Tuning a nanobody against a bacterial abasic site processing protein

The target, a bacterial abasic site processing protein: MCGRYASSKGADELIEYFEATLEAPSAVSPAASPAASSPNLAPSWNVAPTAQIYAILDPARLLTTARWGLVPSWAKSLDFAAKTINARVETVADKPSFRSAFKSRRAIIPADGYYEWYTASGPVSRKQPFYICARDRSPLAMAGLYEWWVPSDGGAPVLTATVLTRDATPQIAEIHDRMPLMLPRAAWSEWLGGKLSSVGELLSISETLQELDAYPVSSAVNSSRENRSSLIDPVPLELEQVLW

The starting nanobody: QVQLVESGGGLVQAGDSLRLSCAASGRSSLILTMAWFRQAPGKEREFVAAITFVNGSTYYADSVRGRFTISKDNAKNTVNLRMNSLKSEDTAIYYCAAALSLNLNGVFSEEAYAYWGQGTQVTVSS

A model of the two together, with the target as the first chain:
Amino acid sequence: MCGRYASSKGADELIEYFEATLEAPSAVSPAASPAASSPNLAPSWNVAPTAQIYAILDPARLLTTARWGLVPSWAKSLDFAAKTINARVETVADKPSFRSAFKSRRAIIPADGYYEWYTASGPVSRKQPFYICARDRSPLAMAGLYEWWVPSDGGAPVLTATVLTRDATPQIAEIHDRMPLMLPRAAWSEWLGGKLSSVGELLSISETLQELDAYPVSSAVNSSRENRSSLIDPVPLELEQVLW
Amino acid sequence: QVQLVESGGGLVQAGDSLRLSCAASGRSSLILTMAWFRQAPGKEREFVAAITFVNGSTYYADSVRGRFTISKDNAKNTVNLRMNSLKSEDTAIYYCAAALSLNLNGVFSEEAYAYWGQGTQVTVSS
Repeated sequence: MCGRYASSKGADELIEYFEATLEAPSAVSPAASPAASSPNLAPSWNVAPTAQIYAILDPARLLTTARWGLVPSWAKSLDFAAKTINARVETVADKPSFRSAFKSRRAIIPADGYYEWYTASGPVSRKQPFYICARDRSPLAMAGLYEWWVPSDGGAPVLTATVLTRDATPQIAEIHDRMPLMLPRAAWSEWLGGKLSSVGELLSISETLQELDAYPVSSAVNSSRENRSSLIDPVPLELEQVLW
Repeated sequence: QVQLVESGGGLVQAGDSLRLSCAASGRSSLILTMAWFRQAPGKEREFVAAITFVNGSTYYADSVRGRFTISKDNAKNTVNLRMNSLKSEDTAIYYCAAALSLNLNGVFSEEAYAYWGQGTQVTVSS
């Protein structure tokens, strides 16, 4: 499960990199536009489920924010989100929680990089967090889905999102068996526009990505309360002796 | 940074074996991947073998698979390349390289490695 990432870049940088906007054409909002909420989230090197996250959606590549954990429009409460942090690309078109969003409510979820926990083979149960990012440190474009959820008690609509995952590529599989489905720039418009629906297509496109680096980081990231830029600093691999 | 020093090169006859070593010093505790590349006269430098430090995974160029073995000496911050059944085509300068990250798309690429040794000559006579 891909459940932690870093998002320290502000809206201005994300708008420039993703060629995004702050205003959608009218008539796309499902109920009423939320009060003019700022898309500027505080920098975080430890974004966790339920947090507000950036999302980029069509039309117009709108940069907005969503709650992490997709809640289908038919769900009774936000508690559903605990099951929908990720959507597996291999089954997303068929899962009741995701199939409607997969047809027509696509998103790009930007990230500085993400974390995964390596579990060493053998009797030791320690986990080593790794940080995974673009070699050139440019933002990652994770494929996502979104859904508006309207509380039955008359509360304001909540925009919710999930991150798509895939089977890890061979080198990432050394760390963890799943990874976010990453989108190259050439695929952003087609993805957001509702194209790219076959699993084979999506997997093939994600394999032409920018080079990724992965390195061990401090276990301080394990606590979701920690938020500091040093969380992405490399540390020596502490499990080395038992792996050989 | 990281300093890499190769040793073990020399002149051998076809069919012989040879062992190269690469010693890492400086900020070497952050190294996650080490590799061997080689450059024959008049040719571009090419990948030979790599080892990752996370789980000991090894990678080989097709031309050396089955003949060369890369390994890490856990007691000494060194990586070795044992070269068996040497051929004249293996004549080259052999370079040790290191990366402080897992390069997840390209252990085979020179661009994956930030640190390089000065090289050691291997000459295989017929």

The site on the target combines strand residues (Tyr118, Phe130, Leu212 to Pro216), a helical stretch (Gln171 to Ile175) and loops bearing Arg135, Glu211 and Pro234 to Leu237. The nanobody's CDR1 lies near Pro216 and Pro236, CDR2 near Tyr118 and Glu174, and CDR3 along Leu212 to Tyr215. Numbering is sequential along each chain, and every substitution is in the nanobody. All structures and outcomes here are model predictions, untested by experiment.

The first round is Leu30Ile/Val54Ile. In CDR1, Leu30 rests on the target's Val235 and Pro236; in CDR2, Val54 meets its Tyr118 and Phe130. The modelled interface deteriorates. Both isoleucines keep those partners, but the nanobody's Thr52 loses its hydrogen bond to target Glu174 and Asn55 loses contact with it, suggesting a disturbed CDR2.

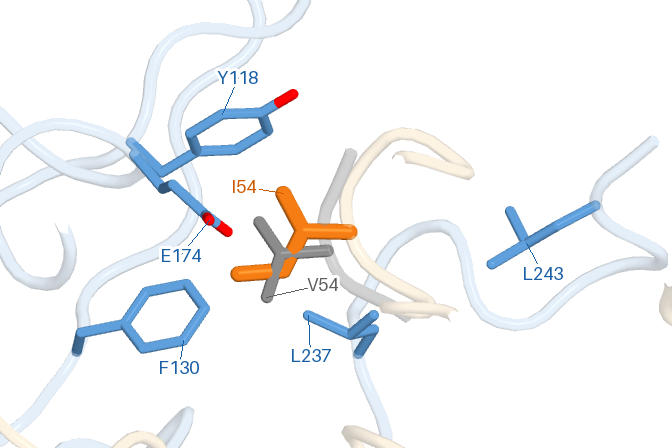
Val54Ile near target Tyr118 and Phe130, with the old side chain gray, the new one orange and target residues blue. In every panel, a dashed line is a polar contact in that particular model; the text counts only contacts that most of the models share.

Leu30Ile/Val54Pro/Ala112Gly revisits both positions and adds CDR3's Ala112, which grazes target Arg135. The combination is predicted to destabilize the complex greatly, and no reliable pose emerges. Proline restricts a backbone and glycine loosens it, so either might distort a loop.

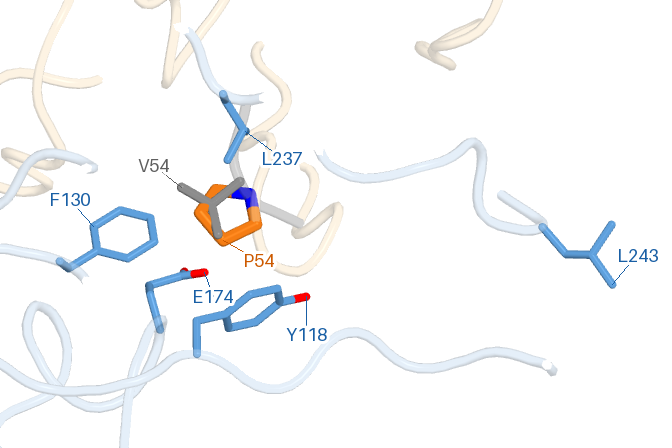
Val54Pro near target Tyr118, Phe130 and Glu174.

Next comes Leu30Arg/Leu32Tyr/Thr52Asn. Besides Leu30, it replaces Leu32, which sits against the target's Tyr215 and Pro216, and Thr52, which hydrogen-bonds to its Glu174. The modelled interface deteriorates sharply. The nanobody cannot be placed with confidence, leaving no contacts to explain why.

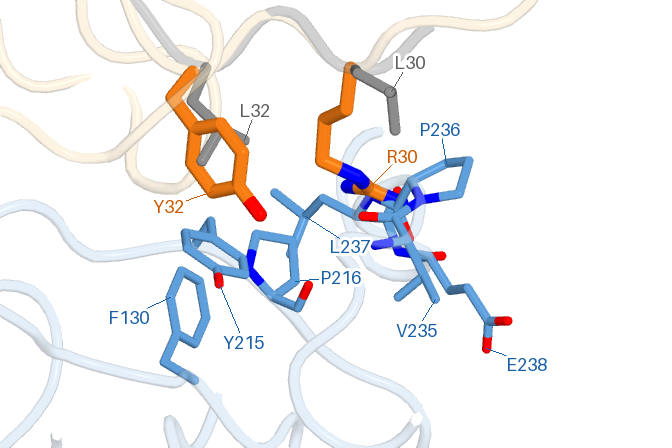
Leu32Tyr and Leu30Arg, laid onto the earlier pose, near target Tyr215, Pro216 and Pro236.

Asn55Gly removes a CDR2 side chain that leans on target Glu174. Predicted stability is about the same. Glycine only brushes the glutamate, so the asparagine probably contributes little. The starting nanobody remains the best design so far.

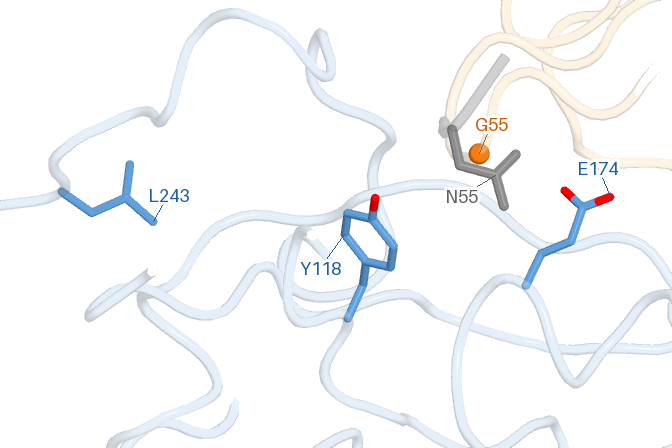
Asn55Gly near target Tyr118 and Glu174.

Asn103Leu changes a CDR3 residue in light contact with the target's Arg135, Gln171 and Glu211 to Asp213. It is predicted to stabilize the complex greatly and is carried forward. The leucine itself makes only glancing contacts, but the nanobody's Asn105 gains a backbone hydrogen bond to target Gln171, Tyr59 reaches that same residue, and Ala112 settles against target Arg135. A few other CDR3 contacts lapse. Leucine may seat the loop better, or avoid the cost of shielding an unpaired amide from water.

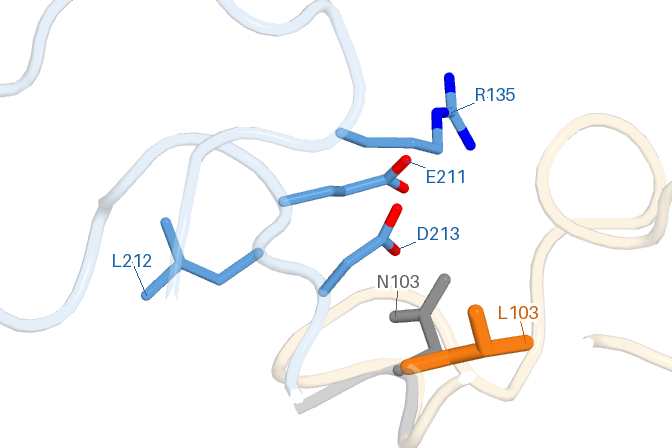
Asn103Leu near target Arg135, Leu212 and Asp213.

Leu32Glu/Thr52Asp/Tyr59Phe alters residues that meet the target's Tyr215 and Pro216, Glu174, and Gln171, respectively. The modelled interface deteriorates severely, with no dependable pose. Plausibly, Asp52 repels the target's glutamate while Glu32 brings charge onto a nonpolar patch, though the effects cannot be separated.

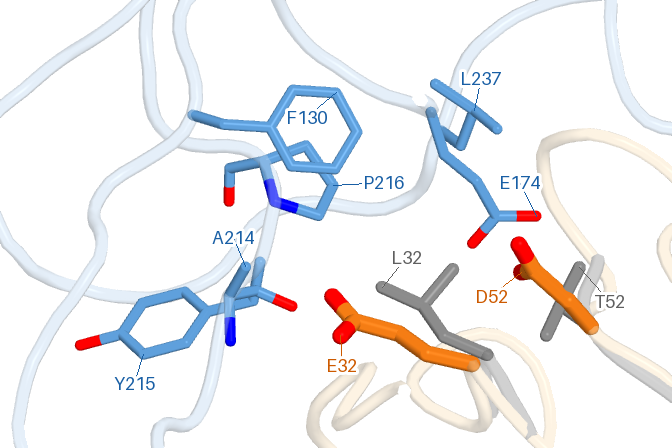
Leu32Glu and Thr52Asp, laid onto the earlier pose, near target Glu174, Tyr215 and Pro216.

Ser29Asp/Leu30Tyr/Leu32Gln reworks CDR1, where Ser29 touches target Pro236 beside the two leucines. This set is predicted to destabilize the complex. Tyr30 extends to target Pro234, but Gln32 gives up target Tyr215, and Asp29 puts a charge against the proline. The nanobody's Leu104 also loses its backbone hydrogen bond to target Leu212, so the cost may reach beyond CDR1.

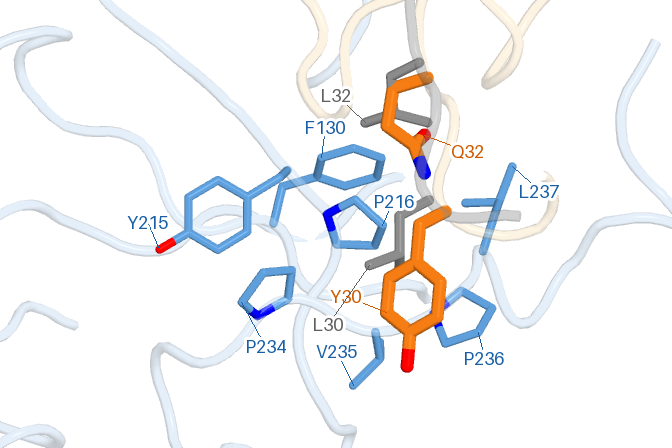
Leu30Tyr and Leu32Gln near target Tyr215, Pro216 and Pro234 to Pro236.

Leu30Tyr/Ser109Lys pairs the substitution facing target Val235 and Pro236 with one in CDR3, where Ser109 hardly reaches target Glu211. The modelled interface improves, and both join Asn103Leu in the best design so far. Tyr30 spans the target's Pro234 to Pro236, while Lys109 forms a salt bridge with its Glu211. Aromatic rings suit proline surfaces and lysine complements glutamate, so either or both could be responsible.

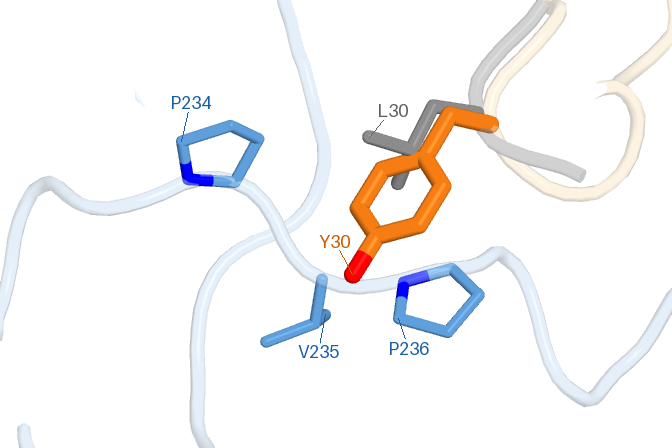
Leu30Tyr near target Pro234, Val235 and Pro236.

Asn55Arg lengthens the CDR2 residue resting on target Glu174. Predicted stability holds roughly level, and the substitution is not kept. Arginine reaches target Tyr118 and gains backbone-mediated hydrogen bonds with Glu174. These contacts bring no clear benefit, and with glycine also tolerated, position 55 looks permissive.

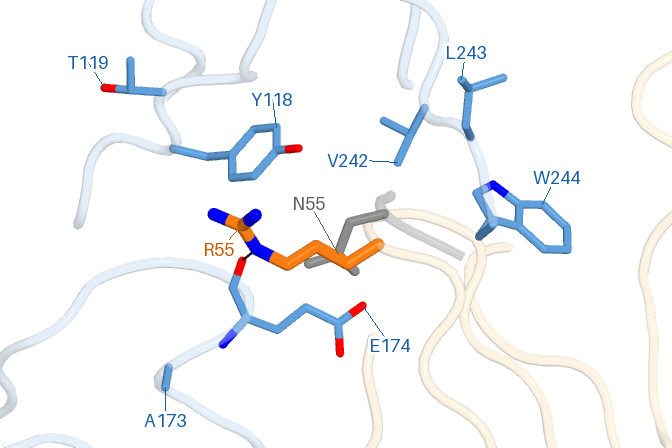
Asn55Arg near target Tyr118, Ala173 and Glu174.

In Gly56Ser/Ser101Arg, CDR2's Gly56 has no consistent partner, whereas CDR3's Ser101 hydrogen-bonds to target Asp213 and touches Tyr215. The pair is predicted to destabilize the complex. Ser56 still finds no partner. Arg101 makes a salt bridge with Asp213 but also approaches the target's Arg137, and that repulsion may outweigh the gain.

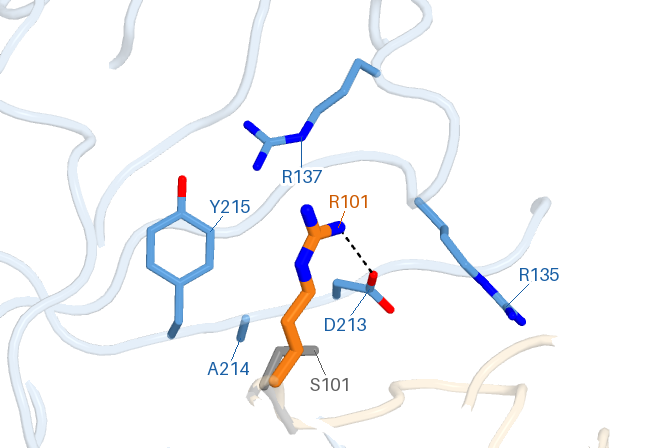
Ser101Arg near target Arg135, Arg137 and Asp213.

Leu102Glu/Lys109Pro replaces a CDR3 leucine nestled against the target's Ile175 and Ala214, along with the lysine paired to its Glu211. The modelled interface deteriorates markedly. Glu102 keeps the backbone hydrogen bond to Ala214 but leaves Ile175 and sits near the like-charged target Glu174, while Pro109 cannot form the salt bridge. Both changes probably cost something.

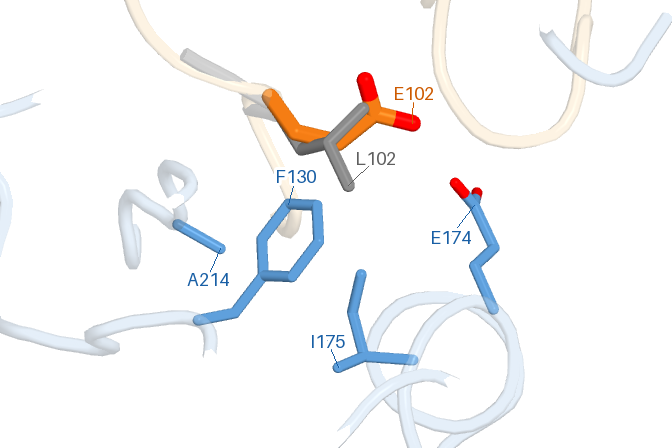
Leu102Glu near target Glu174, Ile175 and Ala214.

Leu104Lys changes a CDR3 residue lodged among the target's Gln171, Ile172, Leu212 and Ala214, with a backbone hydrogen bond to Leu212. A large destabilization of the complex is predicted. The pose shifts, the lysine retains only Gln171, and other CDR3 contacts fall away. Leucine appears to anchor the loop in a hydrophobic recess that suits a charge poorly.

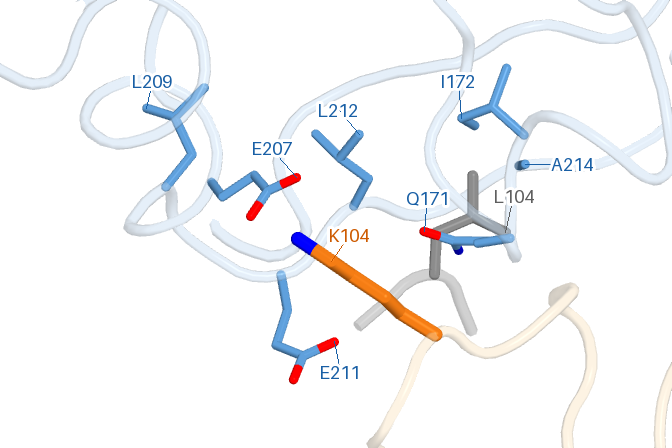
Leu104Lys near target Gln171, Ile172, Leu212 and Ala214.

Ser57Asn/Tyr59Ile returns to CDR2, where Ser57 hydrogen-bonds to target Glu174 and Tyr59 now only skims it and Gln171. The modelled interface is about as good as before, and neither substitution is kept. Asn57 touches Glu174 without the hydrogen bond, and Ile59 has no steady contact. A new backbone hydrogen bond from the nanobody's Asn55 to Glu174 may compensate.

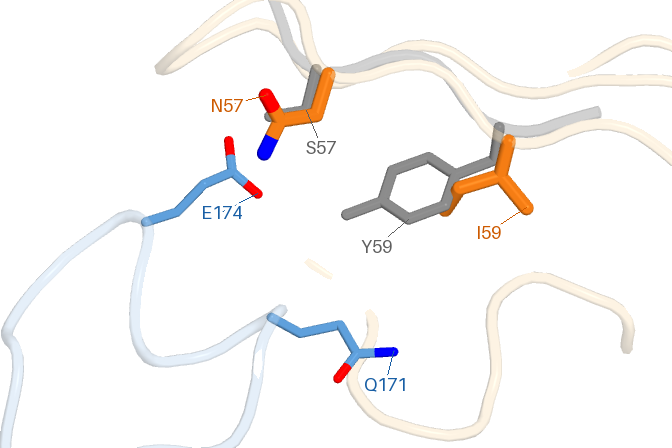
Ser57Asn and Tyr59Ile near target Gln171 and Glu174.

Thr52Tyr/Val54Leu/Asn55Arg also sits in CDR2. Here Thr52 is only faintly in contact with target Glu174, Asn55 rests against it, and Val54 meets target Tyr118 and Phe130. The trio is predicted to stabilize the complex and enters the best design so far. Tyr52 lies against Glu174, Leu54 adds the target's Glu174 and Leu237 to its partners, and Arg55 repeats its earlier contacts. Since Asn55Arg alone was neutral, fuller packing at 52 or 54 is the likelier source, although the three may cooperate.

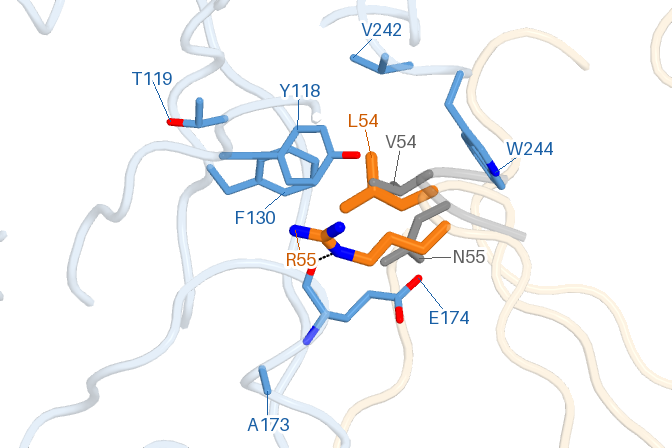
Val54Leu and Asn55Arg near target Tyr118, Phe130 and Glu174.

Ser29Gln/Phe53Leu/Leu102Trp spans all three loops. Ser29 and Phe53 both graze target Leu237, and Leu102 sits on target Ile175 and Ala214. The modelled interface deteriorates steeply. Yet Gln29 gains a backbone hydrogen bond to Leu237, and Trp102 adds target Phe130 and Glu174, while Leu53 remains peripheral. The nanobody's Leu54 and Arg55 both lose interactions with Glu174, so the bulky tryptophan may crowd CDR2, but its effect is not isolated.

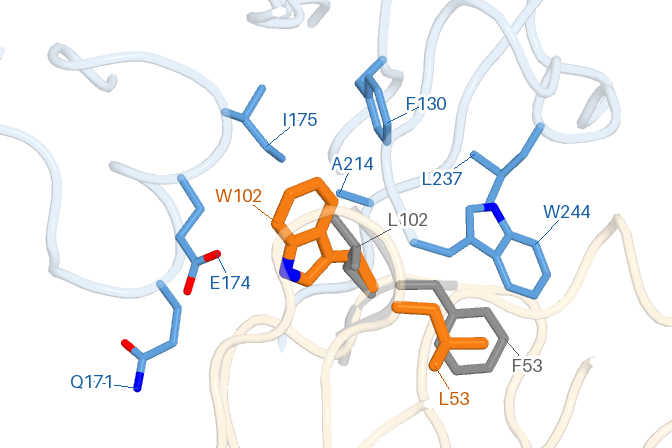
Leu102Trp and Phe53Leu near target Phe130, Glu174, Ile175 and Leu237.

Leu32Gln replaces the CDR1 leucine now touching the target's Tyr215, Pro216 and Leu237. Predicted stability hardly moves, and leucine stays. Glutamine keeps only Pro216, suggesting that the other contacts are dispensable. In hindsight, Ser29Asp becomes the likelier liability in the earlier CDR1 trio, though the surrounding design differed.

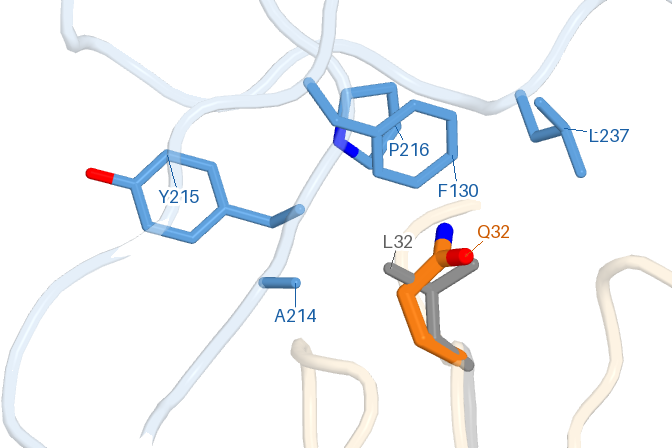
Leu32Gln near target Tyr215, Pro216 and Leu237.

The best design overall carries Leu30Tyr/Thr52Tyr/Val54Leu/Asn55Arg/Asn103Leu/Ser109Lys. Its modelled interface is confident and far better than the starting one.

Its sequence: QVQLVESGGGLVQAGDSLRLSCAASGRSSYILTMAWFRQAPGKEREFVAAIYFLRGSTYYADSVRGRFTISKDNAKNTVNLRMNSLKSEDTAIYYCAAALSLLLNGVFKEEAYAYWGQGTQVTVSS

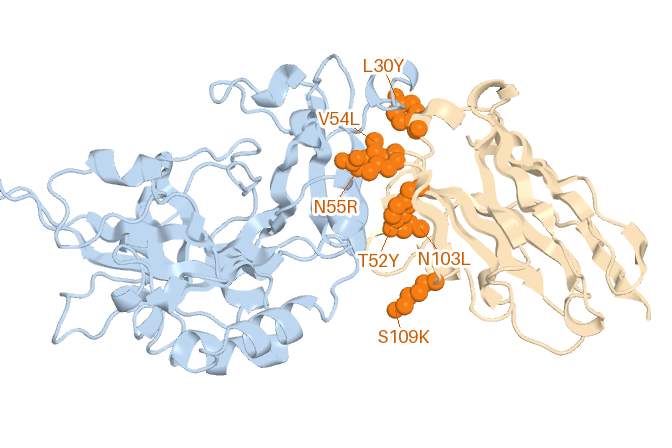
The whole final complex, with the target pale blue, the nanobody pale orange and side chains that differ from the start as orange spheres.

The predictions favor a nanobody anchored by a hydrophobic CDR3. Leu102 covers the target's Ile175, Leu104 fits between its Ile172 and Leu212, and their backbones hydrogen-bond to its Ala214 and Leu212. Leucine between them, at 103, gives the clearest single gain. Small, polar Ser101 appears to suit target Asp213, and Lys109 complements target Glu211.

Around that core, the predictions favor Tyr30 on the target's Pro234 to Pro236, Tyr52 beside its Glu174 and Leu54 against its Tyr118 and Phe130, though each arrived with other substitutions. Nanobody positions 32, 55, 57 and 59 tolerate some change. The clearest thing to avoid is lysine at 104. Evidence from combined substitutions also argues against acidic residues at 29, 32, 52 or 102, arginine at 101, tryptophan at 102 and proline at 54 or 109.